The binder, an antibody Fv, covered a surface of phosphoribosyl-AMP cyclohydrolase from Verminephrobacter eiseniae made up of the end of a helix, a neighboring strand, nearby loops and the N-terminal segment. All structures and outcomes described here were computed, and none was measured in an experiment.

Target sequence: MDWLDDVKWDAQGLVPVIAQEQGTGDVLMLAWMNREALRQTAALGRAVYFSRSRGKLWFKGEDSGHAQTVHEIRLDCDRDVLLLRVTQQGHQPGIACHTGRHSCFFSRLGDGAWQAVDAVLKDPRAIYG

Starting design: VH: QVQLQESGPGLVKPSETLSLTCTVSGFTSTLYFDHWVRQAPGKGLEWLGVIDNSGNTNYNTPFTSRLTISVDTSKNQFSLKLSSVTAADTAVYYCARDDFPLIEHWGQGTLVTVSS VL: EIVLTQSPDFQSVTPKEKVTITCRASQSVNEFLHWYQQKPDQSPKLLIKHASELMSGIPSRFSGSGSGTDFTLTINSLEAEDAATYYCQQQNQFPLTFGQGTKLEIK

Residues are numbered sequentially along each chain, not by an antibody scheme. At the start, heavy-chain F33 and light-chain F94 lay against the target helix around A42, A43 and L44, while heavy-chain F100 reached target strand residues H71 and I73. Each round was compared with the baseline, the best design up to that point.

In round 1, heavy-chain P101G was predicted to bind better and became the baseline. The proline had rested on target G45, whereas glycine only grazed target A42 through G45. Heavy-chain F100 traded target A42 for V70, and hydrogen bonds appeared from heavy-chain S54 to the target W3 backbone and from the heavy-chain N56 backbone to target R39. Removing the rigid ring probably let the loop settle around the helix end.

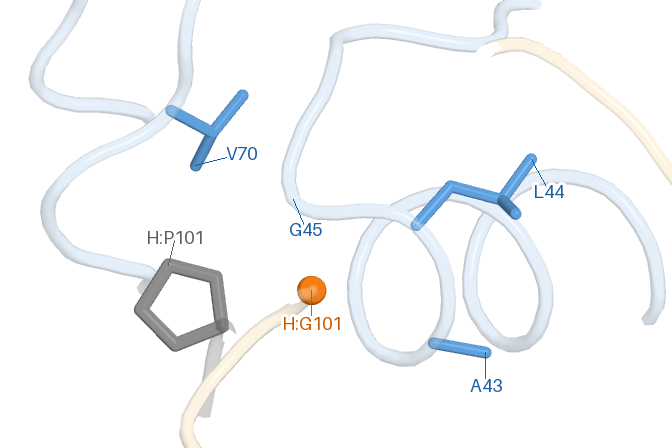
Heavy-chain P101G is shown with the old side chain in gray, the new residue in orange and target A43, L44, G45 and V70 in blue. Dashes in these pictures mark polar contacts in a single prediction; the text counts only contacts that most of the models share.

In round 2, light-chain N92S left predicted binding about the same and was not kept. Serine reproduced the asparagine's backbone and side-chain hydrogen bonds to target R46. Light-chain contacts with target G61 and Q89 were gained, while heavy-chain polar contacts with target R39 were lost.

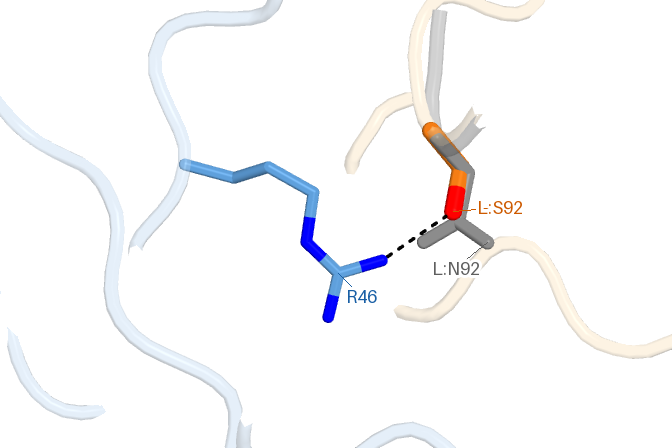
Light-chain N92S is shown beside target R46.

Round 3 combined heavy-chain L31M/F100L/G101I with light-chain N92L and was computed to be strongly unfavorable. The binder could no longer be placed reliably, so its new contacts were unknown. Isoleucine may have crowded the helix end, and light-chain L92 could not offer a side-chain hydrogen bond to target R46, but neither swap was isolated.

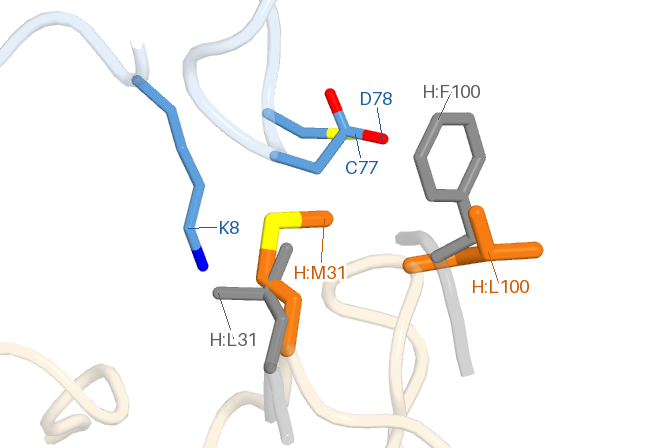
Heavy-chain F100L and L31M are shown near target K8, C77 and D78, with the old binder superimposed on the new pose.

In round 4, heavy-chain S54G/N58D/F100L with light-chain N92S was predicted to bind better, and all four swaps were carried forward. Heavy-chain D58 turned a hydrogen bond to target R39 into a salt bridge, despite lying near the like-charged target E36. Heavy-chain L100 touched target A42 and H71, where phenylalanine had spanned V70 through I73. Heavy-chain G54 largely let go of target D2 and W3, and light-chain S92 still held target R46. The new charge pair was a plausible contributor, although heavy-chain D52 lost its own salt bridge to that arginine and no single swap could be credited.

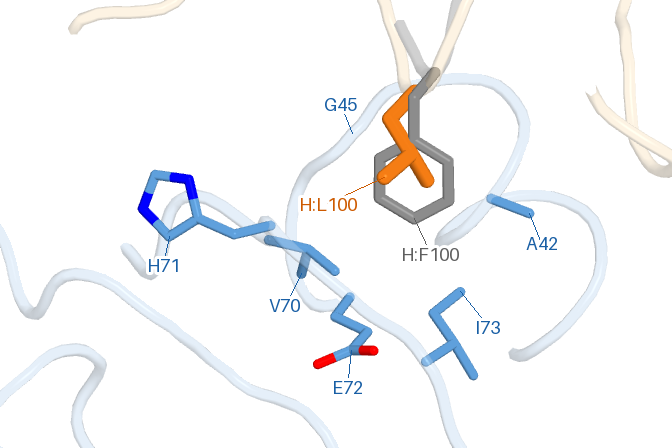
Heavy-chain F100L is shown with target A42, G45 and V70 through I73.

Round 5, heavy-chain S29G/D99R with light-chain E31K/Q91N, was computed to be neutral, and the baseline stood. Neither heavy-chain position had a stable target contact before or after. Light-chain K31 stayed against target Q89 and added a hydrogen bond through its own backbone, while light-chain N91 bonded to the backbone of target L44 instead of A43.

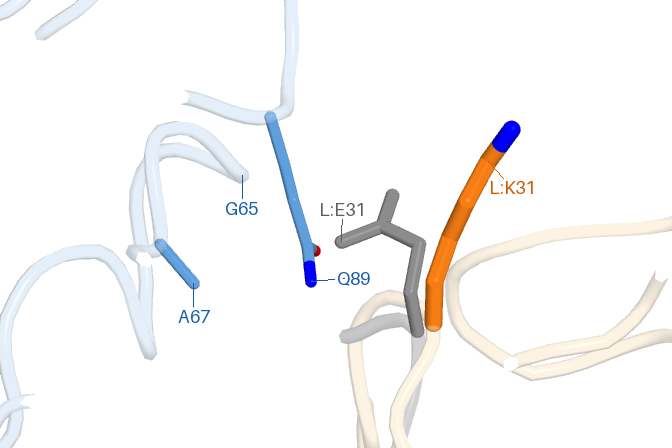
Light-chain E31K is shown with target G65, A67 and Q89.

In round 6, heavy-chain F33S/G101F with light-chain E31T/Q91M was predicted to bind far worse. No dependable arrangement of the complex emerged. The swaps removed an aromatic ring from target A42 and A43, removed the side chain bonded to the A43 backbone and put bulk where glycine had been, any of which could have disturbed the fit.

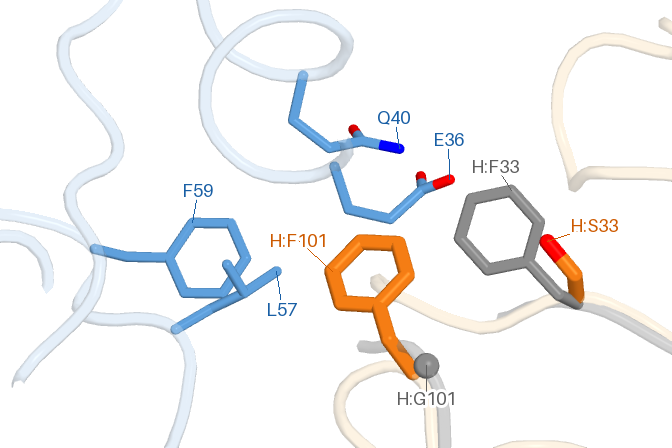
Heavy-chain G101F and F33S are shown near target E36, Q40, L57 and F59, with the old binder overlaid on the new pose.

Light-chain F94D, alone in round 7, was computed to be strongly unfavorable. The phenylalanine had covered target Q40, A43 and L44, and with aspartate the binder's position became uncertain. This largely nonpolar patch probably needed hydrophobic cover and was a costly place to bury a charge.

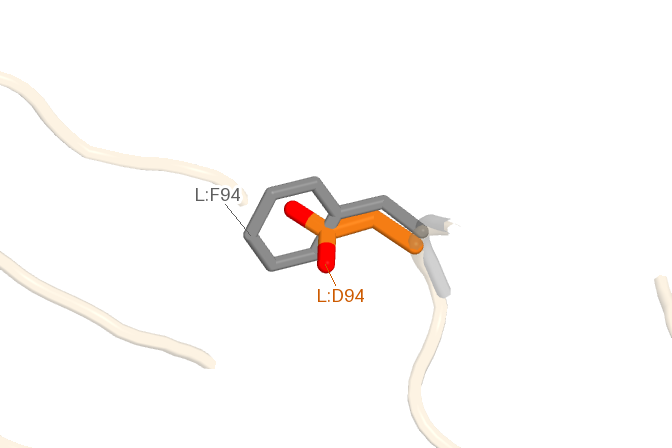
Light-chain F94D is shown with the old binder overlaid on the new pose and no target residue near enough to draw.

In round 8, heavy-chain D98S/D99R with light-chain E31K/Q91N was predicted to bind slightly better and became the baseline. Heavy-chain D98 had brushed target A43, but neither S98 nor R99 made steady contact. The light-chain swaps repeated their round 5 bonds to target Q89 and L44. Heavy-chain G101 gained a backbone-to-backbone hydrogen bond with target A43, and heavy-chain L100 shifted from target A42 to G45. The contrast with round 5 suggested that D98S helped seat the loop, although those designs also differed at heavy-chain position 29.

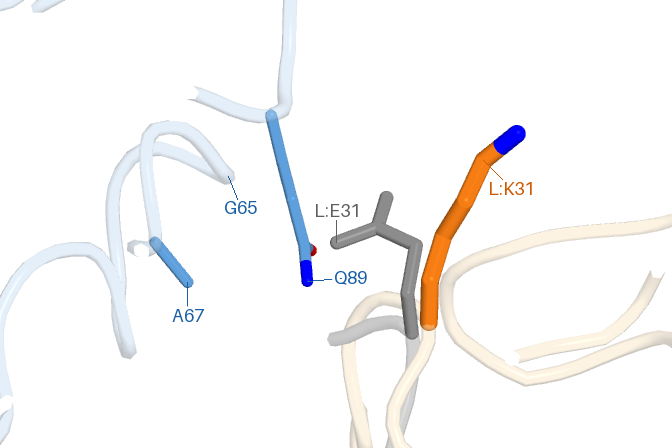
Light-chain E31K is shown near target G65, A67 and Q89.

Round 9 paired heavy-chain G101R with light-chain S92I/F94I/L96M and was predicted to bind far worse. The complex was too uncertain for contacts to be assigned. Arginine may not have fitted where glycine had approached the target A43 backbone, but the hydroxyl bonded to target R46 and the ring covering target L44 were removed as well.

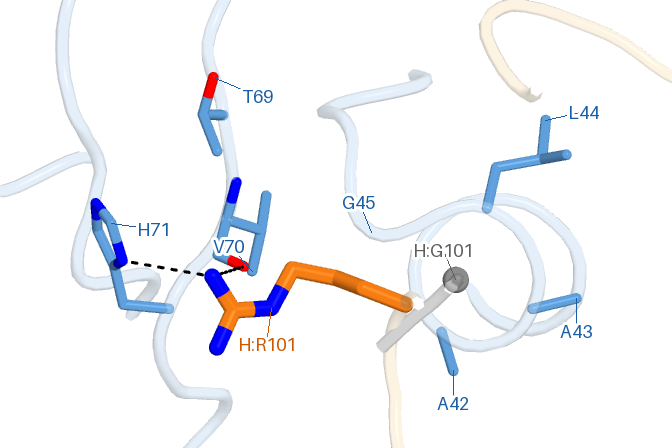
Heavy-chain G101R is shown with target A42 through G45 and T69 through H71.

In round 10, heavy-chain L31F/N56L with light-chain Q93I/F94W was computed to be unfavorable. Heavy-chain F31 added contact with target A42, light-chain W94 kept the helix contacts and bonded to target Q40, and light-chain position 93 remained peripheral. However, hydrogen bonds to target D2, W3 and G61 disappeared, the first with the removal of heavy-chain N56. These losses may have outweighed the gains, though the contacts gave no clear explanation.

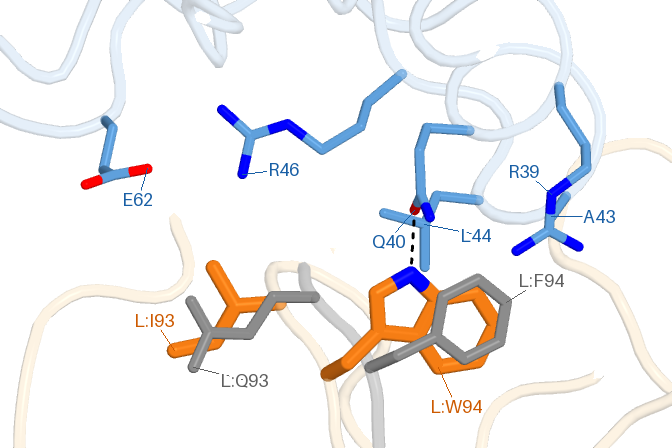
Light-chain F94W and Q93I are shown with target Q40, A43, L44, R46 and E62.

Heavy-chain F33V/D52L/G54F with light-chain N30T, in round 11, was predicted to bind worse. Heavy-chain V33 reached target A43 but not A42, while heavy-chain L52 and F54 leaned on the target's N-terminal segment. Light-chain T30 touched target G65 and A67 but lost the bond to the G61 backbone. Hydrogen bonds to target D2, W3 and A43 also vanished, suggesting that the added nonpolar contact was a poor substitute.

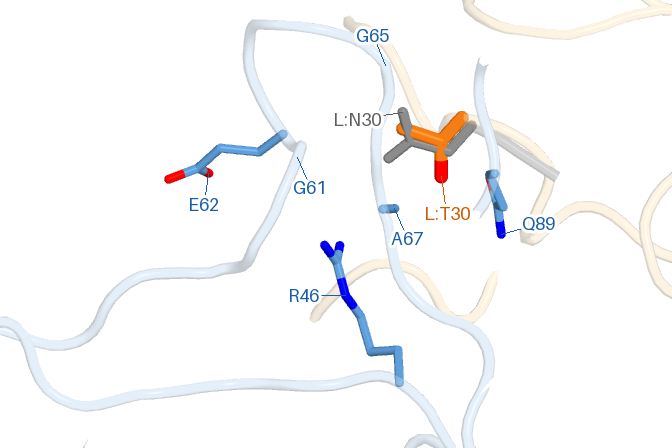
Light-chain N30T is shown with target G61, E62, G65 and A67.

Round 12, heavy-chain N56W with light-chain F32S/N91L/F94N, was computed to be unfavorable. Light-chain F32 had spanned target R46, A67, T69 and Q89, but serine scarcely reached R46, and light-chain N94 only skimmed the helix. Heavy-chain W56 and light-chain L91 stayed in contact but gave up hydrogen bonds to target D2 and L44, respectively. Losing both light-chain rings was a likely cost, as was losing the salt bridge to target R39.

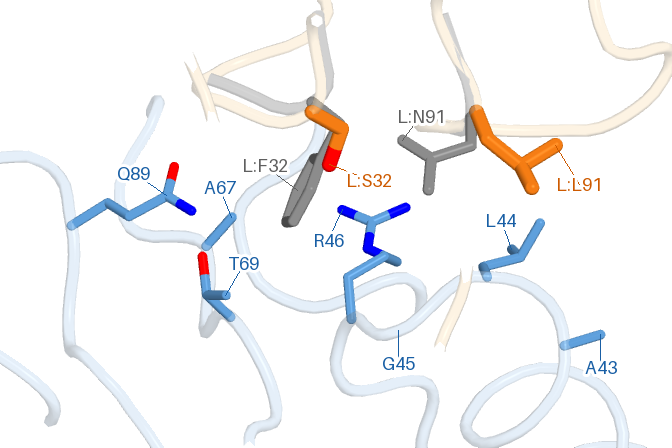
Light-chain F32S and N91L are shown with target L44, R46, A67, T69 and Q89.

In round 13, heavy-chain D52V made little difference to predicted binding and was not adopted. Valine could not hydrogen bond to target W3, and heavy-chain N56 lost its bond to target D2, while heavy-chain L100 gained target V70. Those bonds therefore seemed dispensable, and unlikely by themselves to explain rounds 10 and 11.

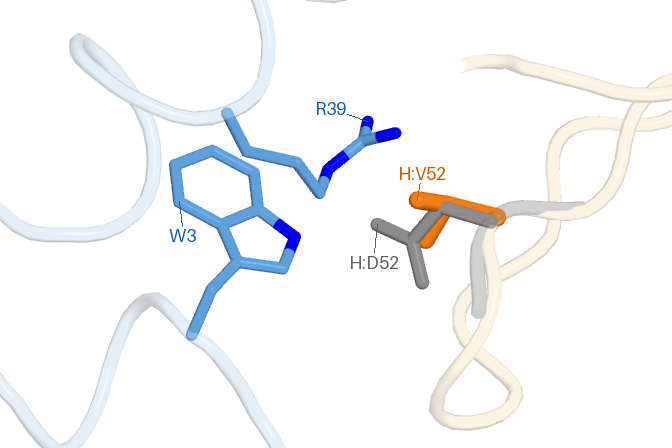
Heavy-chain D52V is shown with target W3 and R39.

Round 14 joined heavy-chain N56H/T57Y/L100Y to light-chain L96W and was computed to be neutral, leaving the baseline in place. Heavy-chain H56 preserved the bond to target D2, and heavy-chain Y57 remained marginal. Heavy-chain Y100 stretched along target V70 through I73 and bonded to the I73 backbone, while light-chain W96 pressed on target L44. Larger side chains apparently fitted here without net benefit.

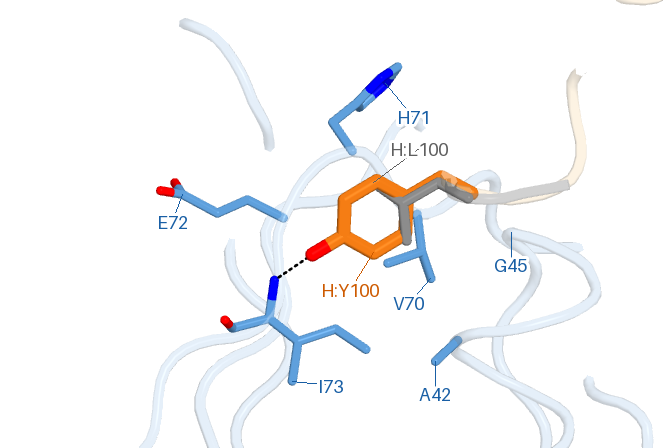
Heavy-chain L100Y is shown with target A42, G45 and V70 through I73.

With heavy-chain F33L in round 15, predicted binding was essentially unchanged, and the swap was dropped. Leucine retained target A43 and released A42, which heavy-chain L100 picked up. A sizable aliphatic side chain thus appeared able to stand in for the ring.

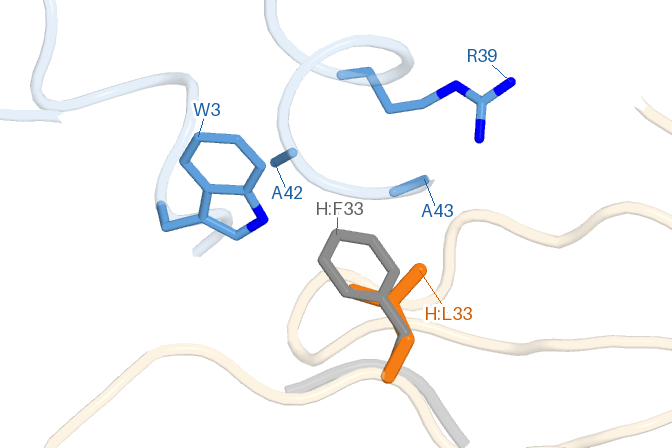
Heavy-chain F33L is shown with target W3, R39, A42 and A43.

In round 16, heavy-chain G54S with light-chain N30G/K31E/F94L was predicted to bind about as well as the baseline, which was retained. Heavy-chain S54 regained target D2 and W3, while light-chain G30 lost target G61 and A67. Light-chain E31 held target Q89 just as lysine had, consistent with a backbone bond indifferent to charge. Light-chain L94 covered only target L44, which may have been enough in this combination.

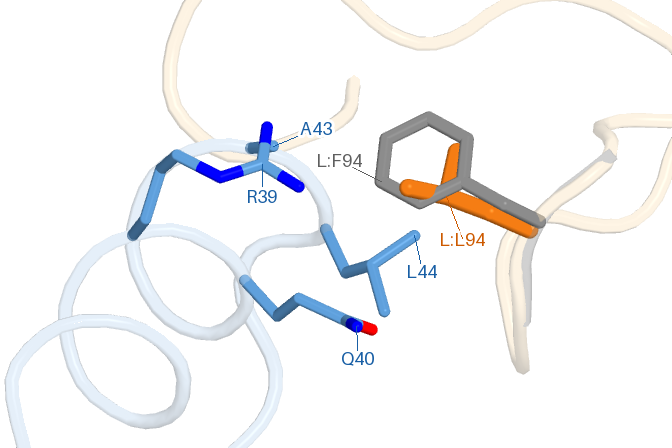
Light-chain F94L is shown with target R39, Q40, A43 and L44.

Round 17, heavy-chain L31W/F33E/D58I/L100Y, was computed to be strongly unfavorable. Heavy-chain W31 added target A42, and heavy-chain Y100 bonded to the backbones of target G45 and I73. However, heavy-chain E33 brought a charge against the nonpolar target A43, and heavy-chain I58 touched target R39 without a salt bridge. These two swaps were the likelier causes, although neither was tested alone.

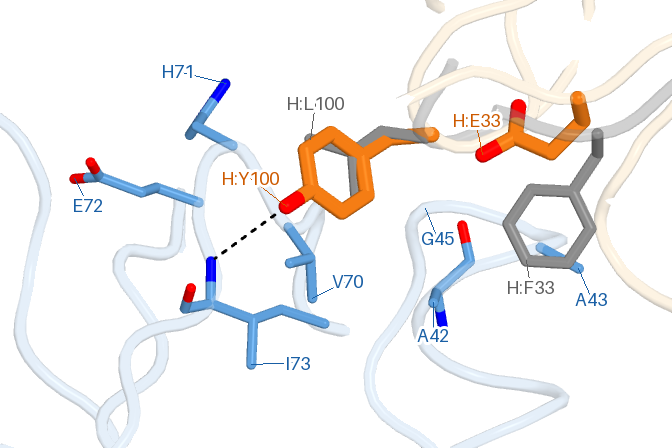
Heavy-chain L100Y and F33E are shown with target A42, A43, G45 and V70 through I73.

The best design overall came from round 8 and was predicted to bind far better than the start. It carried heavy-chain S54G/N58D/D98S/D99R/F100L/P101G and light-chain E31K/Q91N/N92S.

Final design: VH: QVQLQESGPGLVKPSETLSLTCTVSGFTSTLYFDHWVRQAPGKGLEWLGVIDNGGNTDYNTPFTSRLTISVDTSKNQFSLKLSSVTAADTAVYYCARSRLGLIEHWGQGTLVTVSS VL: EIVLTQSPDFQSVTPKEKVTITCRASQSVNKFLHWYQQKPDQSPKLLIKHASELMSGIPSRFSGSGSGTDFTLTINSLEAEDAATYYCQQNSQFPLTFGQGTKLEIK

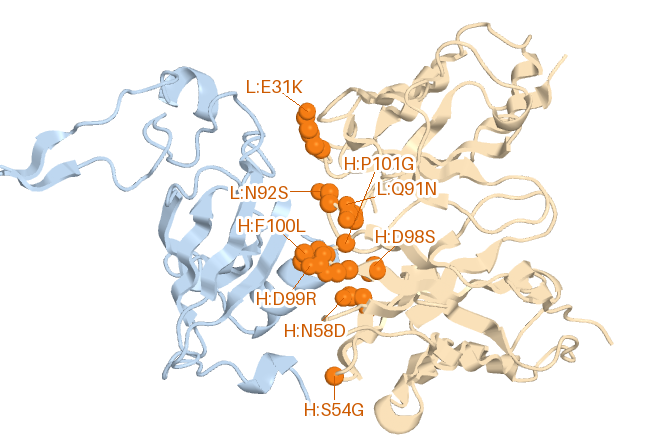
The final complex is shown with the target in pale blue, the binder in pale orange and side chains that differ from the start as orange spheres.

Overall, the predictions favored a close, hydrophobic fit around target A42 through G45. That meant glycine at heavy-chain 101 and phenylalanine at heavy-chain 33 and light-chain 94, with leucine tolerated in place of either ring. Heavy-chain 100 accepted leucine or an aromatic residue along the target strand. On less direct evidence, the predictions also favored aspartate at heavy-chain 58 facing target R39, a ring at light-chain 32, and polar side chains at light-chain 91 and 92 for the helix backbone and target R46.

Extra bulk and extra contacts did not reliably improve predicted binding. The clearest swap to avoid was aspartate at light-chain 94. The combined swaps also argued against large residues at heavy-chain 101, and against small or charged replacements for the hydrophobic side chains covering the target helix.